# Study Guide: A Nanobody Against an EthD Domain-Containing Protein

Target, an EthD domain-containing protein from Talaromyces (possibly one domain of it): MPIQGLIIAYRKPGLSPAEFQTHYENNHVPILQRLAGDDFFLSHQRFYLSRGDGVPTPATIVLGGDQDFDYDALTIVTFKDKEHMDRFNAKTGSPEARQEIEADEERFVDRSKLKIVLFGDVKETVNEKV

Starting nanobody: QVQLVESGGGLVQAGGSLRLSCAVSGRIDVTYSIGWFRQAPGKEREFVATIRLRDDSTLYADSVKGRFTISRDTAKNMVFLQMNSLKIEDTALYYCAVRSDGGNFNIDPRTGYYYWGQGTQVTVSS

The two are predicted to dock like this:
């Protein structure tokens, strides 16, 4: 049974949203891919908030307030099953791997605000006509 | 890098008390938990207690619940295990260890520890 989780990430103070995204895409994900090898997530989807131009760069909010959308990325991860997640954790849980991952997070994430939760049931309705 | 040094072990009579200390050095923030584990001769290492640094929430093994208390002193970067009503079965080498709460998707606070101290011996006599 697939295991899915949500990571809510906040950019390190001093970074722009673009710098945060560039680092996540070009540095952090490749580190995770290399360390996990074949045991990398089935999927690691990064959702970056749509933002207008200018300084500060506010999120494009349809409904709600700024405090509701103060993060910079939502990441949905998928493991095939618990055994897959356990293998991922074994490869990325060594002292050396943890040190490398956490050092890279310090370059672009405010780790004090990082949030991670697992989903229970995941339900999907698709439009089969499109 | 994180380093952990345990102290406070020794010989104590059954029913007595002991306080173990874990000095933590290196990069530690609210995303970690610090736990205590123990290993008796010929046995597997077992979970004793853990404290989450984000909010000081705690979890205890059933065998020590009500007798042991984990706590910390953030000013001194220290984690403690107060052990009361000690039993002969509590005799073991006690280790402190570090876990990253968010780094590996492991939700079980009893597992996923990856930095370990050298251990401090607790011996409970009758």
């Amino acid at each position: 049974m697939p295991i899915q989780g949500l990571i809510i990430a906040y950019r390190k103070p001093g970074l722009s949203p673009a710098e945060f995204q560039t680092h996540y895409e070009n540095n952090h994900v490749p580190i995770l891919q290399r360390l996990a090898g074949d045991d990398f997530f089935l999927s690691h989807q990064r959702f970056y908030l749509s933002r207008g131009d200018g300084v500060p760069t506010p999120a494009t909010i349809v409904l709600g307030g700024d405090q509701d959308f103060d993060y910079d990325a939502l990441t949905i991860v998928t493991f095939k099953d618990k055994e897959h997640m356990d293998r991922f954790n074994a490869k990325t849980g060594s002292p050396e791997a943890r040190q490398e991952i956490e050092a890279d997070e310090e370059r672009f994430v405010d780790r004090s605000k990082l949030k991670i939760v697992l989903f229970g049931d995941v339900k999907e309705t698709v439009n089969e006509k499109v | 890098q994180v380093q952990l040094v345990e102290s406070g072990g020794g010989l104590v009579q059954a029913g007595g008390s002991l306080r173990l200390s874990c000095a933590v050095s290196g990069r530690i923030d609210v995303t970690y938990s610090i736990g205590w584990f123990r290993q008796a001769p010929g046995k597997e290492r077992e979970f004793v207690a853990t404290i989450r640094l984000r909010d000081d929430s705690t979890l205890y093994a059933d065998s020590v619940k009500g007798r042991f208390t984990i706590s910390r002193d953030t000013a001194k970067n220290m984690v403690f295990l107060q052990m009361n009503s000690l039993k002969i079965e509590d005799t073991a080498l006690y280790y402190c260890a570090v876990r990253s709460d968010g780094g590996n998707f492991n939700i079980d606070p009893r597992t996923g520890y990856y930095y370990w101290g050298q251990g401090t011996q607790v011996t409970v006599s009758s």

## The site and the ground rules

The structures and the binding effects in this guide all come from computation; they are plausible, but no experiment has checked them.

The target site has a greasy pocket (I7, F41, V77, F79, F88, I116) beside a charged rim, where acidic E102, E105 and E106 sit near basic R98 and R111. In the starting model, binder F105, in the CDR3 loop, fills the pocket. Binder I107 rests on target L118, and Y114 on P95 and R98. From CDR1, D29 and T31 reach target R111 and Y32 reaches E102.

Binder residues are numbered sequentially along the chain, not by an antibody scheme. The reference is the best design so far, at first the starting nanobody. Each step mutates the reference, and its mutations are kept only if predicted binding improves.

## Step 1: G103→Y/F105→I

Problem: In CDR3, the backbone of binder G103 hydrogen-bonds to target R98, while F105 fills the greasy pocket. What happens to predicted binding if we go with G103→Y/F105→I?

Solution: It gets much weaker, and the reference stays. The model finds no placement it trusts, so there are no new contacts to read. Isoleucine is greasy but smaller than phenylalanine and not aromatic, so it may fill the pocket poorly; tyrosine's bulk at 103 may also hurt. The pair can't be separated.

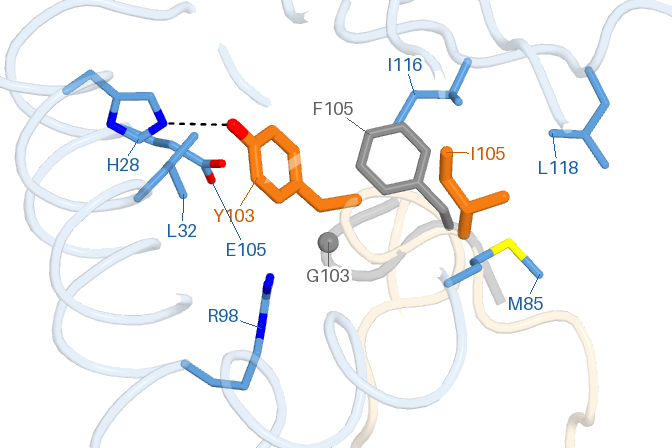
Close-up of G103→Y/F105→I, with the old side chains in gray, the new ones in orange and target residues including R98, M85 and I116 in blue. Each close-up shows one of several predicted models, with close polar atoms joined by dashes; the text follows the consensus of the predictions, so the two can differ.

## Step 2: N104→M

Problem: Binder N104, next to the pocket-filling F105, lies against target N89 and hydrogen-bonds to it through its backbone. Claim: the N104→M variant and the reference are predicted to bind the target about equally. True or false?

Solution: True, about equally, so the reference is unchanged. M104 keeps the backbone bond and the contact with N89, and adds one with target G93. The backbone bond doesn't depend on the side chain, which probably helps the swap pass quietly.

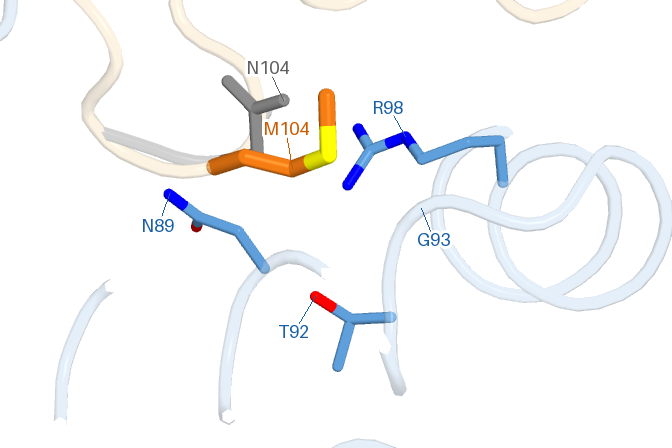
Close-up of N104→M with target residues N89, T92, G93 and R98.

## Step 3: F105→Y/Y114→E

Problem: Binder F105 sits in the greasy pocket. Y114, near the end of CDR3, rests on target P95 and R98 and hydrogen-bonds to E102. Does F105→Y/Y114→E reduce the binder's predicted affinity for the target?

Solution: Yes, affinity seems to decrease, and the reference stays. Y105 keeps every pocket contact. E114 still touches R98 but loses P95 and the bond to E102, and now sits near that residue with the same negative charge. That repulsion is a likely cause, though tyrosine's polar hydroxyl in a greasy pocket may contribute.

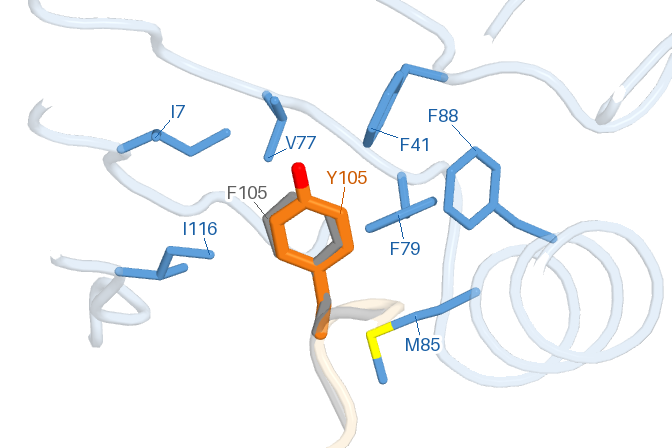
Close-up of F105→Y with the target pocket residues I7, F41, V77, F79, M85, F88 and I116.

## Step 4: Y115→F

Problem: Binder Y115 rests on target P95 at the edge of the interface. Does the Y115→F variant enhance predicted binding to the target?

Solution: No, predicted binding is essentially unaltered, and the reference stays. F115 makes no lasting contact with the target. Since losing the P95 contact costs nothing visible, Y115 probably contributes little here.

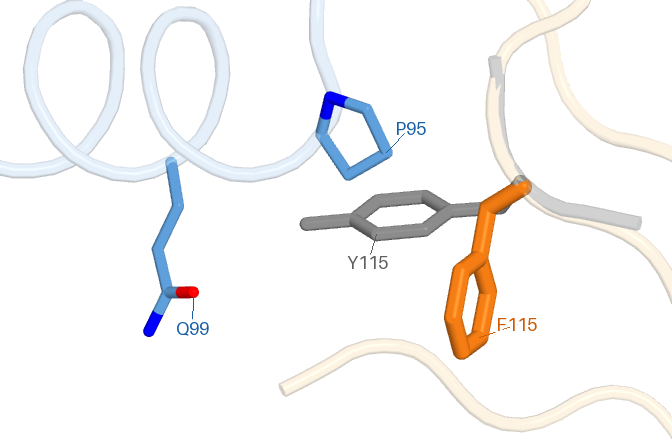
Close-up of Y115→F with target residues P95 and Q99.

## Step 5: G102→L

Problem: Binder G102, in the middle of CDR3, only grazes target I116. What happens to predicted binding if we go with G102→L?

Solution: Binding gets weaker, and the reference stays. L102 gains a greasy contact with target L114, but F105 loses its contact with F88 in the pocket. The added bulk may push the loop away from its preferred fit.

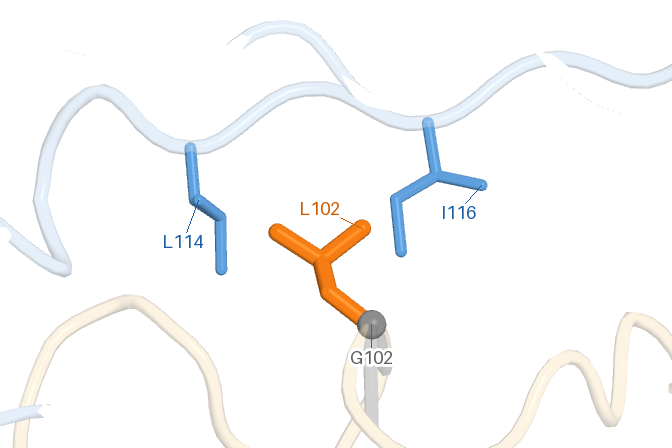
Close-up of G102→L with target residues L114 and I116.

## Step 6: S100→G/I107→T

Problem: Binder S100 hydrogen-bonds to target E102, and I107 lies on L118. Claim: the S100→G/I107→T variant and the reference are predicted to bind the target about equally. True or false?

Solution: False; the variant is predicted to bind better, and both mutations join the reference. G100 gives up the bond to E102, while T107 still lies on L118. Elsewhere, the backbones of G102 and F105 now hydrogen-bond to target R98 and N89, and F105 reaches M85, though it loses F88 and N104 loosens from N89. Glycine's flexibility may help the loop settle, but nothing here separates the two mutations.

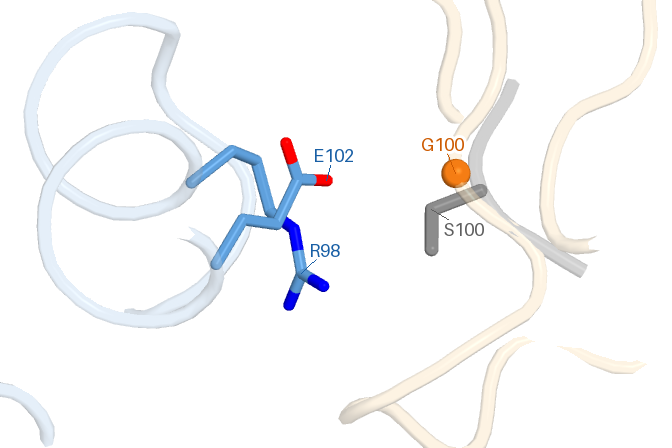
Close-up of S100→G with target residues R98 and E102.

## Step 7: V30→M/N104→S

Problem: Binder V30, in CDR1, lies on target S112. N104 now has only loose contacts, with N89, T92, R98 and I116. Does V30→M/N104→S reduce the binder's predicted affinity for the target?

Solution: Yes, affinity seems to decrease, and the reference stays. M30 has no lasting contact with the target, and the shorter S104 no longer comes near T92. Either loss could matter; the step can't say which.

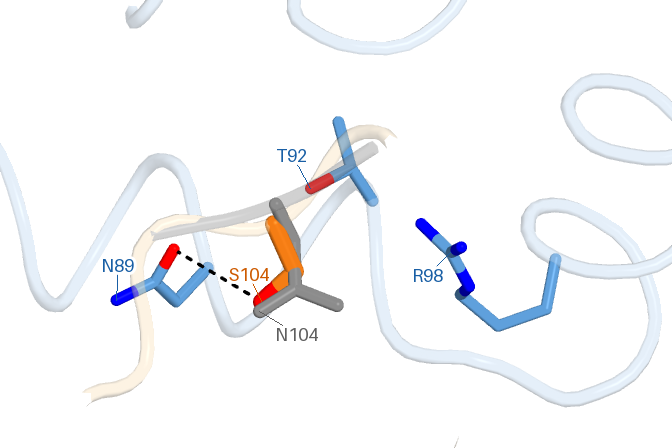
Close-up of N104→S with target residues N89, T92 and R98.

## Step 8: Y32→W

Problem: Binder Y32, in CDR1, lies against target E102 and hydrogen-bonds to both E102 and R111. Does the Y32→W variant enhance predicted binding to the target?

Solution: No, predicted binding is about the same, and the reference stays. W32 keeps a hydrogen bond to E102 but loses the one to R111, while binder R54 gains a bond to R111's backbone. Tryptophan is also a large aromatic that can hydrogen-bond, which probably makes it a fair substitute.

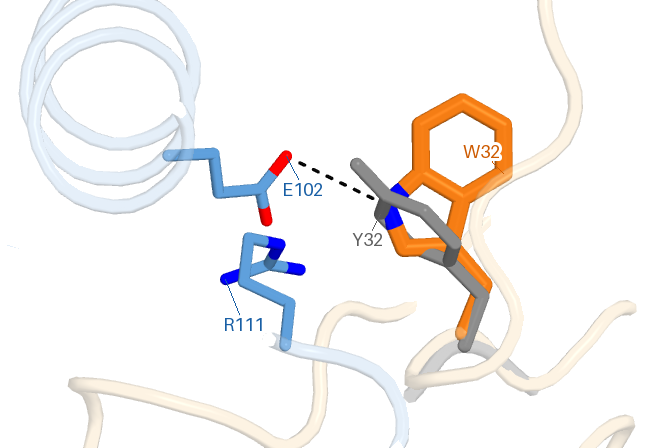
Close-up of Y32→W with target residues E102 and R111.

## Step 9: T31→Q/Y114→A

Problem: Binder T31 touches and hydrogen-bonds to target R111. Y114 rests on P95 and R98 and bonds to E102. What happens to predicted binding if we go with T31→Q/Y114→A?

Solution: Nothing much; it's roughly unchanged, and the reference stays. Q31's side chain bonds to the backbones of target R111 and L114, and A114 keeps only P95. N104 regains N89, while Y32 and R54 each lose a hydrogen bond. Gains and losses seem to balance, so a tyrosine at 114 may not be essential.

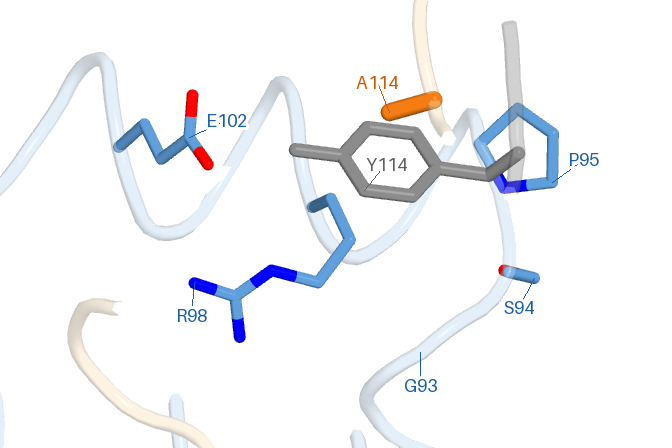
Close-up of Y114→A with target residues G93, S94, P95, R98 and E102.

## Step 10: G102→D

Problem: The backbone of binder G102 now hydrogen-bonds to target R98, close to both basic and acidic residues. Claim: the G102→D variant and the reference are predicted to bind the target about equally. True or false?

Solution: False; the variant is predicted to bind worse, and the reference stays. D102 keeps the backbone bond and forms salt bridges with target R98 and R111, but its negative charge also sits near E102 and E105. F105 loses its backbone bond to N89. Repulsion from the two acids, on top of the added bulk, may outweigh the salt bridges.

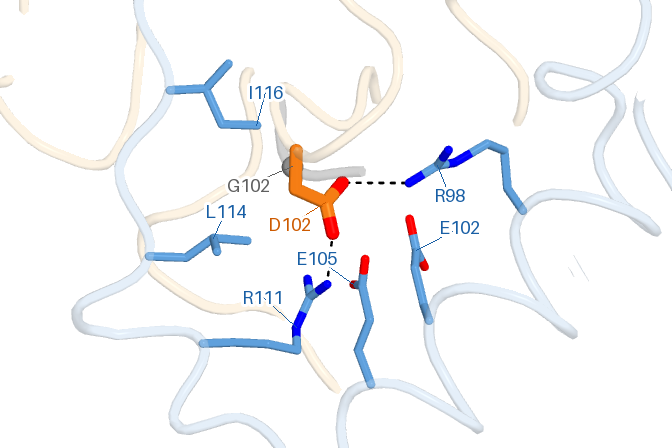
Close-up of G102→D with target residues R98, E102, E105, R111, L114 and I116.

## Step 11: G103→K

Problem: The backbone of binder G103 hydrogen-bonds to target R98. Does G103→K reduce the binder's predicted affinity for the target?

Solution: Yes, affinity seems to decrease, and the reference stays. K103 keeps that bond and lies against R98, and F105 regains F88, but the backbone bonds from G102 to R98 and from F105 to N89 disappear. A long, positively charged side chain beside a positively charged arginine is probably a poor match.

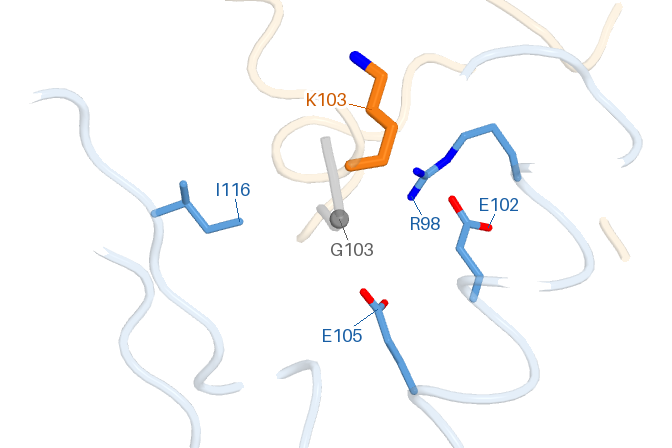
Close-up of G103→K with target residues R98, E102, E105 and I116.

## Step 12: G102→Y/T107→I

Problem: Binder G102 bonds to target R98 through its backbone, and T107 lies on L118. Does the G102→Y/T107→I variant enhance predicted binding to the target?

Solution: No, it reduces predicted binding by a large margin, and the reference stays. Y102 touches target E105, R111, L114 and I116 and bonds to the first two, yet the backbone bonds to R98 and N89 vanish and I107 has no stable contact. Tyrosine's bulk at 102 probably disrupts the loop, though I107 may share the blame.

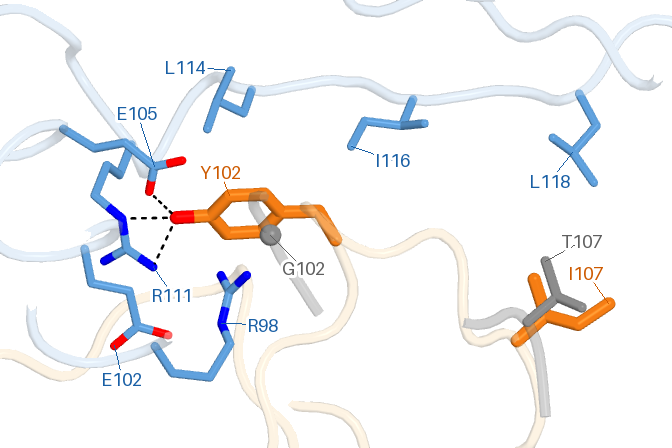
Close-up of G102→Y/T107→I with target residues R98, E102, E105, R111, L114, I116 and L118.

## Step 13: D101→G

Problem: Binder D101, in CDR3, only grazes target I116. What happens to predicted binding if we go with D101→G?

Solution: It improves, and the mutation joins the reference. G101 sits loosely near target R98, E102, E105 and R111. D29 now lies against R111, G103's backbone bonds to T92, and N104's side chain bonds to N89's backbone. Losing a side chain, and with it a negative charge near target acids, may let the loop settle closer.

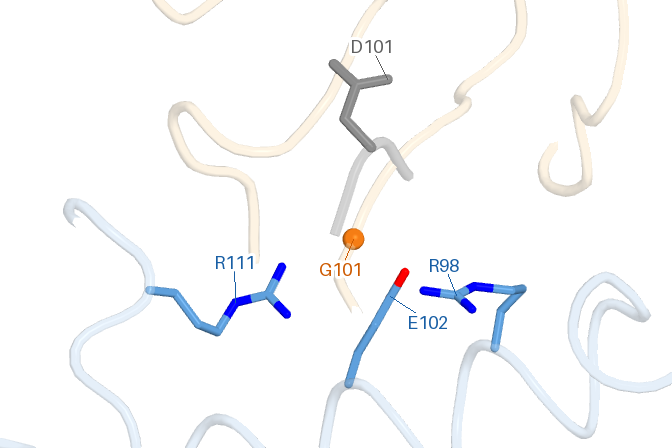
Close-up of D101→G, the old binder laid onto the new pose, with target residues R98, E102 and R111.

## Step 14: R27→Y/R54→F

Problem: Binder R27, in CDR1, forms a salt bridge with target E106. R54, in CDR2, hydrogen-bonds to the backbones of S112 and L114. Claim: the R27→Y/R54→F variant and the reference are predicted to bind the target about equally. True or false?

Solution: False; the variant is predicted to bind worse, and the reference stays. Y27 still touches and hydrogen-bonds to E106, but without the salt bridge, and F54 makes no stable contact. Losing two positive, polar side chains likely hurts, though their shares are unknown.

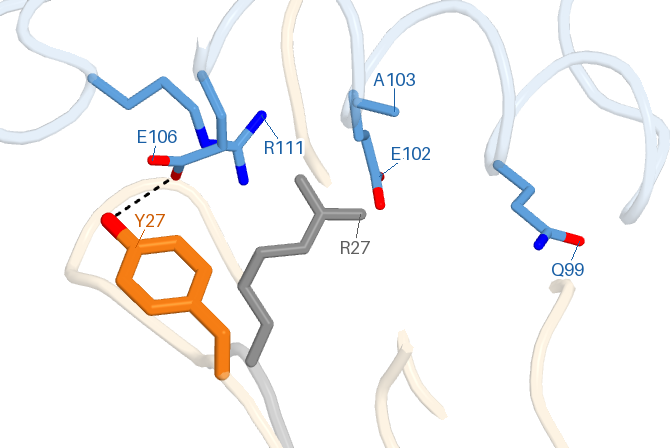
Close-up of R27→Y with target residues Q99, E102, A103, E106 and R111.

## Step 15: G101→Y

Problem: Binder G101 sits loosely among target R98, E102, E105 and R111. Does G101→Y reduce the binder's predicted affinity for the target?

Solution: Yes, affinity seems to decrease, and the reference stays. Y101 bonds to target E105 and touches L114 and I116, but G102's backbone bond to R98 and N104's bond to T92 are lost. The large side chain probably costs the loop more than its own contacts return.

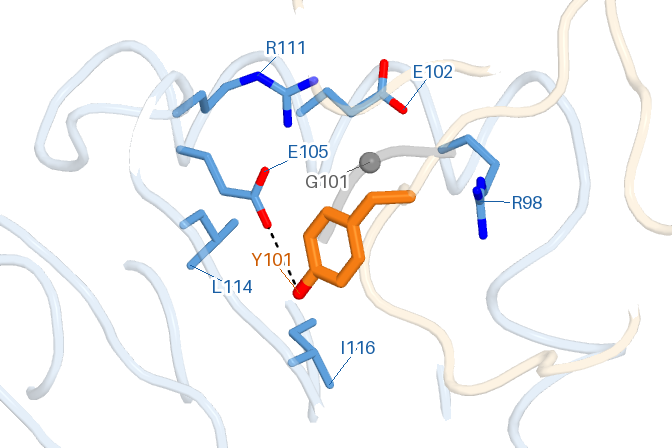
Close-up of G101→Y with target residues R98, E102, E105, R111, L114 and I116.

## The final design

The best design carries S100→G, D101→G and I107→T, and is predicted to bind far better than the starting nanobody.

Final nanobody: QVQLVESGGGLVQAGGSLRLSCAVSGRIDVTYSIGWFRQAPGKEREFVATIRLRDDSTLYADSVKGRFTISRDTAKNMVFLQMNSLKIEDTALYYCAVRGGGGNFNTDPRTGYYYWGQGTQVTVSS

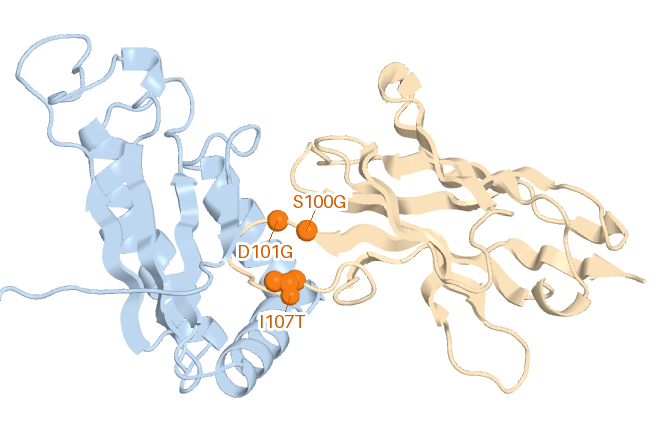
The whole final complex, target in pale blue and binder in pale orange, with the side chains that differ from the start as orange spheres.

## What this target wants from a binder

The predictions favor a large aromatic at binder position 105 to fill the greasy pocket; phenylalanine is the safest choice, though both alternatives were tested alongside other mutations. Around it, they favor a slim loop. Glycine at 101 beats both aspartate and tyrosine, and at 102 it beats leucine and aspartate, with tyrosine also failing in a pair. At 103, lysine does worse, as does tyrosine in a pair. New side-chain contacts at these positions don't make up for the disturbance. Glycine at 100 and threonine at 107 help as a pair, with credit unassigned.

On the rim, an aromatic that can hydrogen-bond suits position 32, facing target E102 and R111. Arginines at 27 and 54 look worth keeping, for E106 and for the backbones of S112 and L114, though they were only changed together. Position 104 tolerated methionine in the starting design, and 115 tolerates phenylalanine. Position 114 can probably shrink to alanine, but a negative charge there, near E102, is best avoided.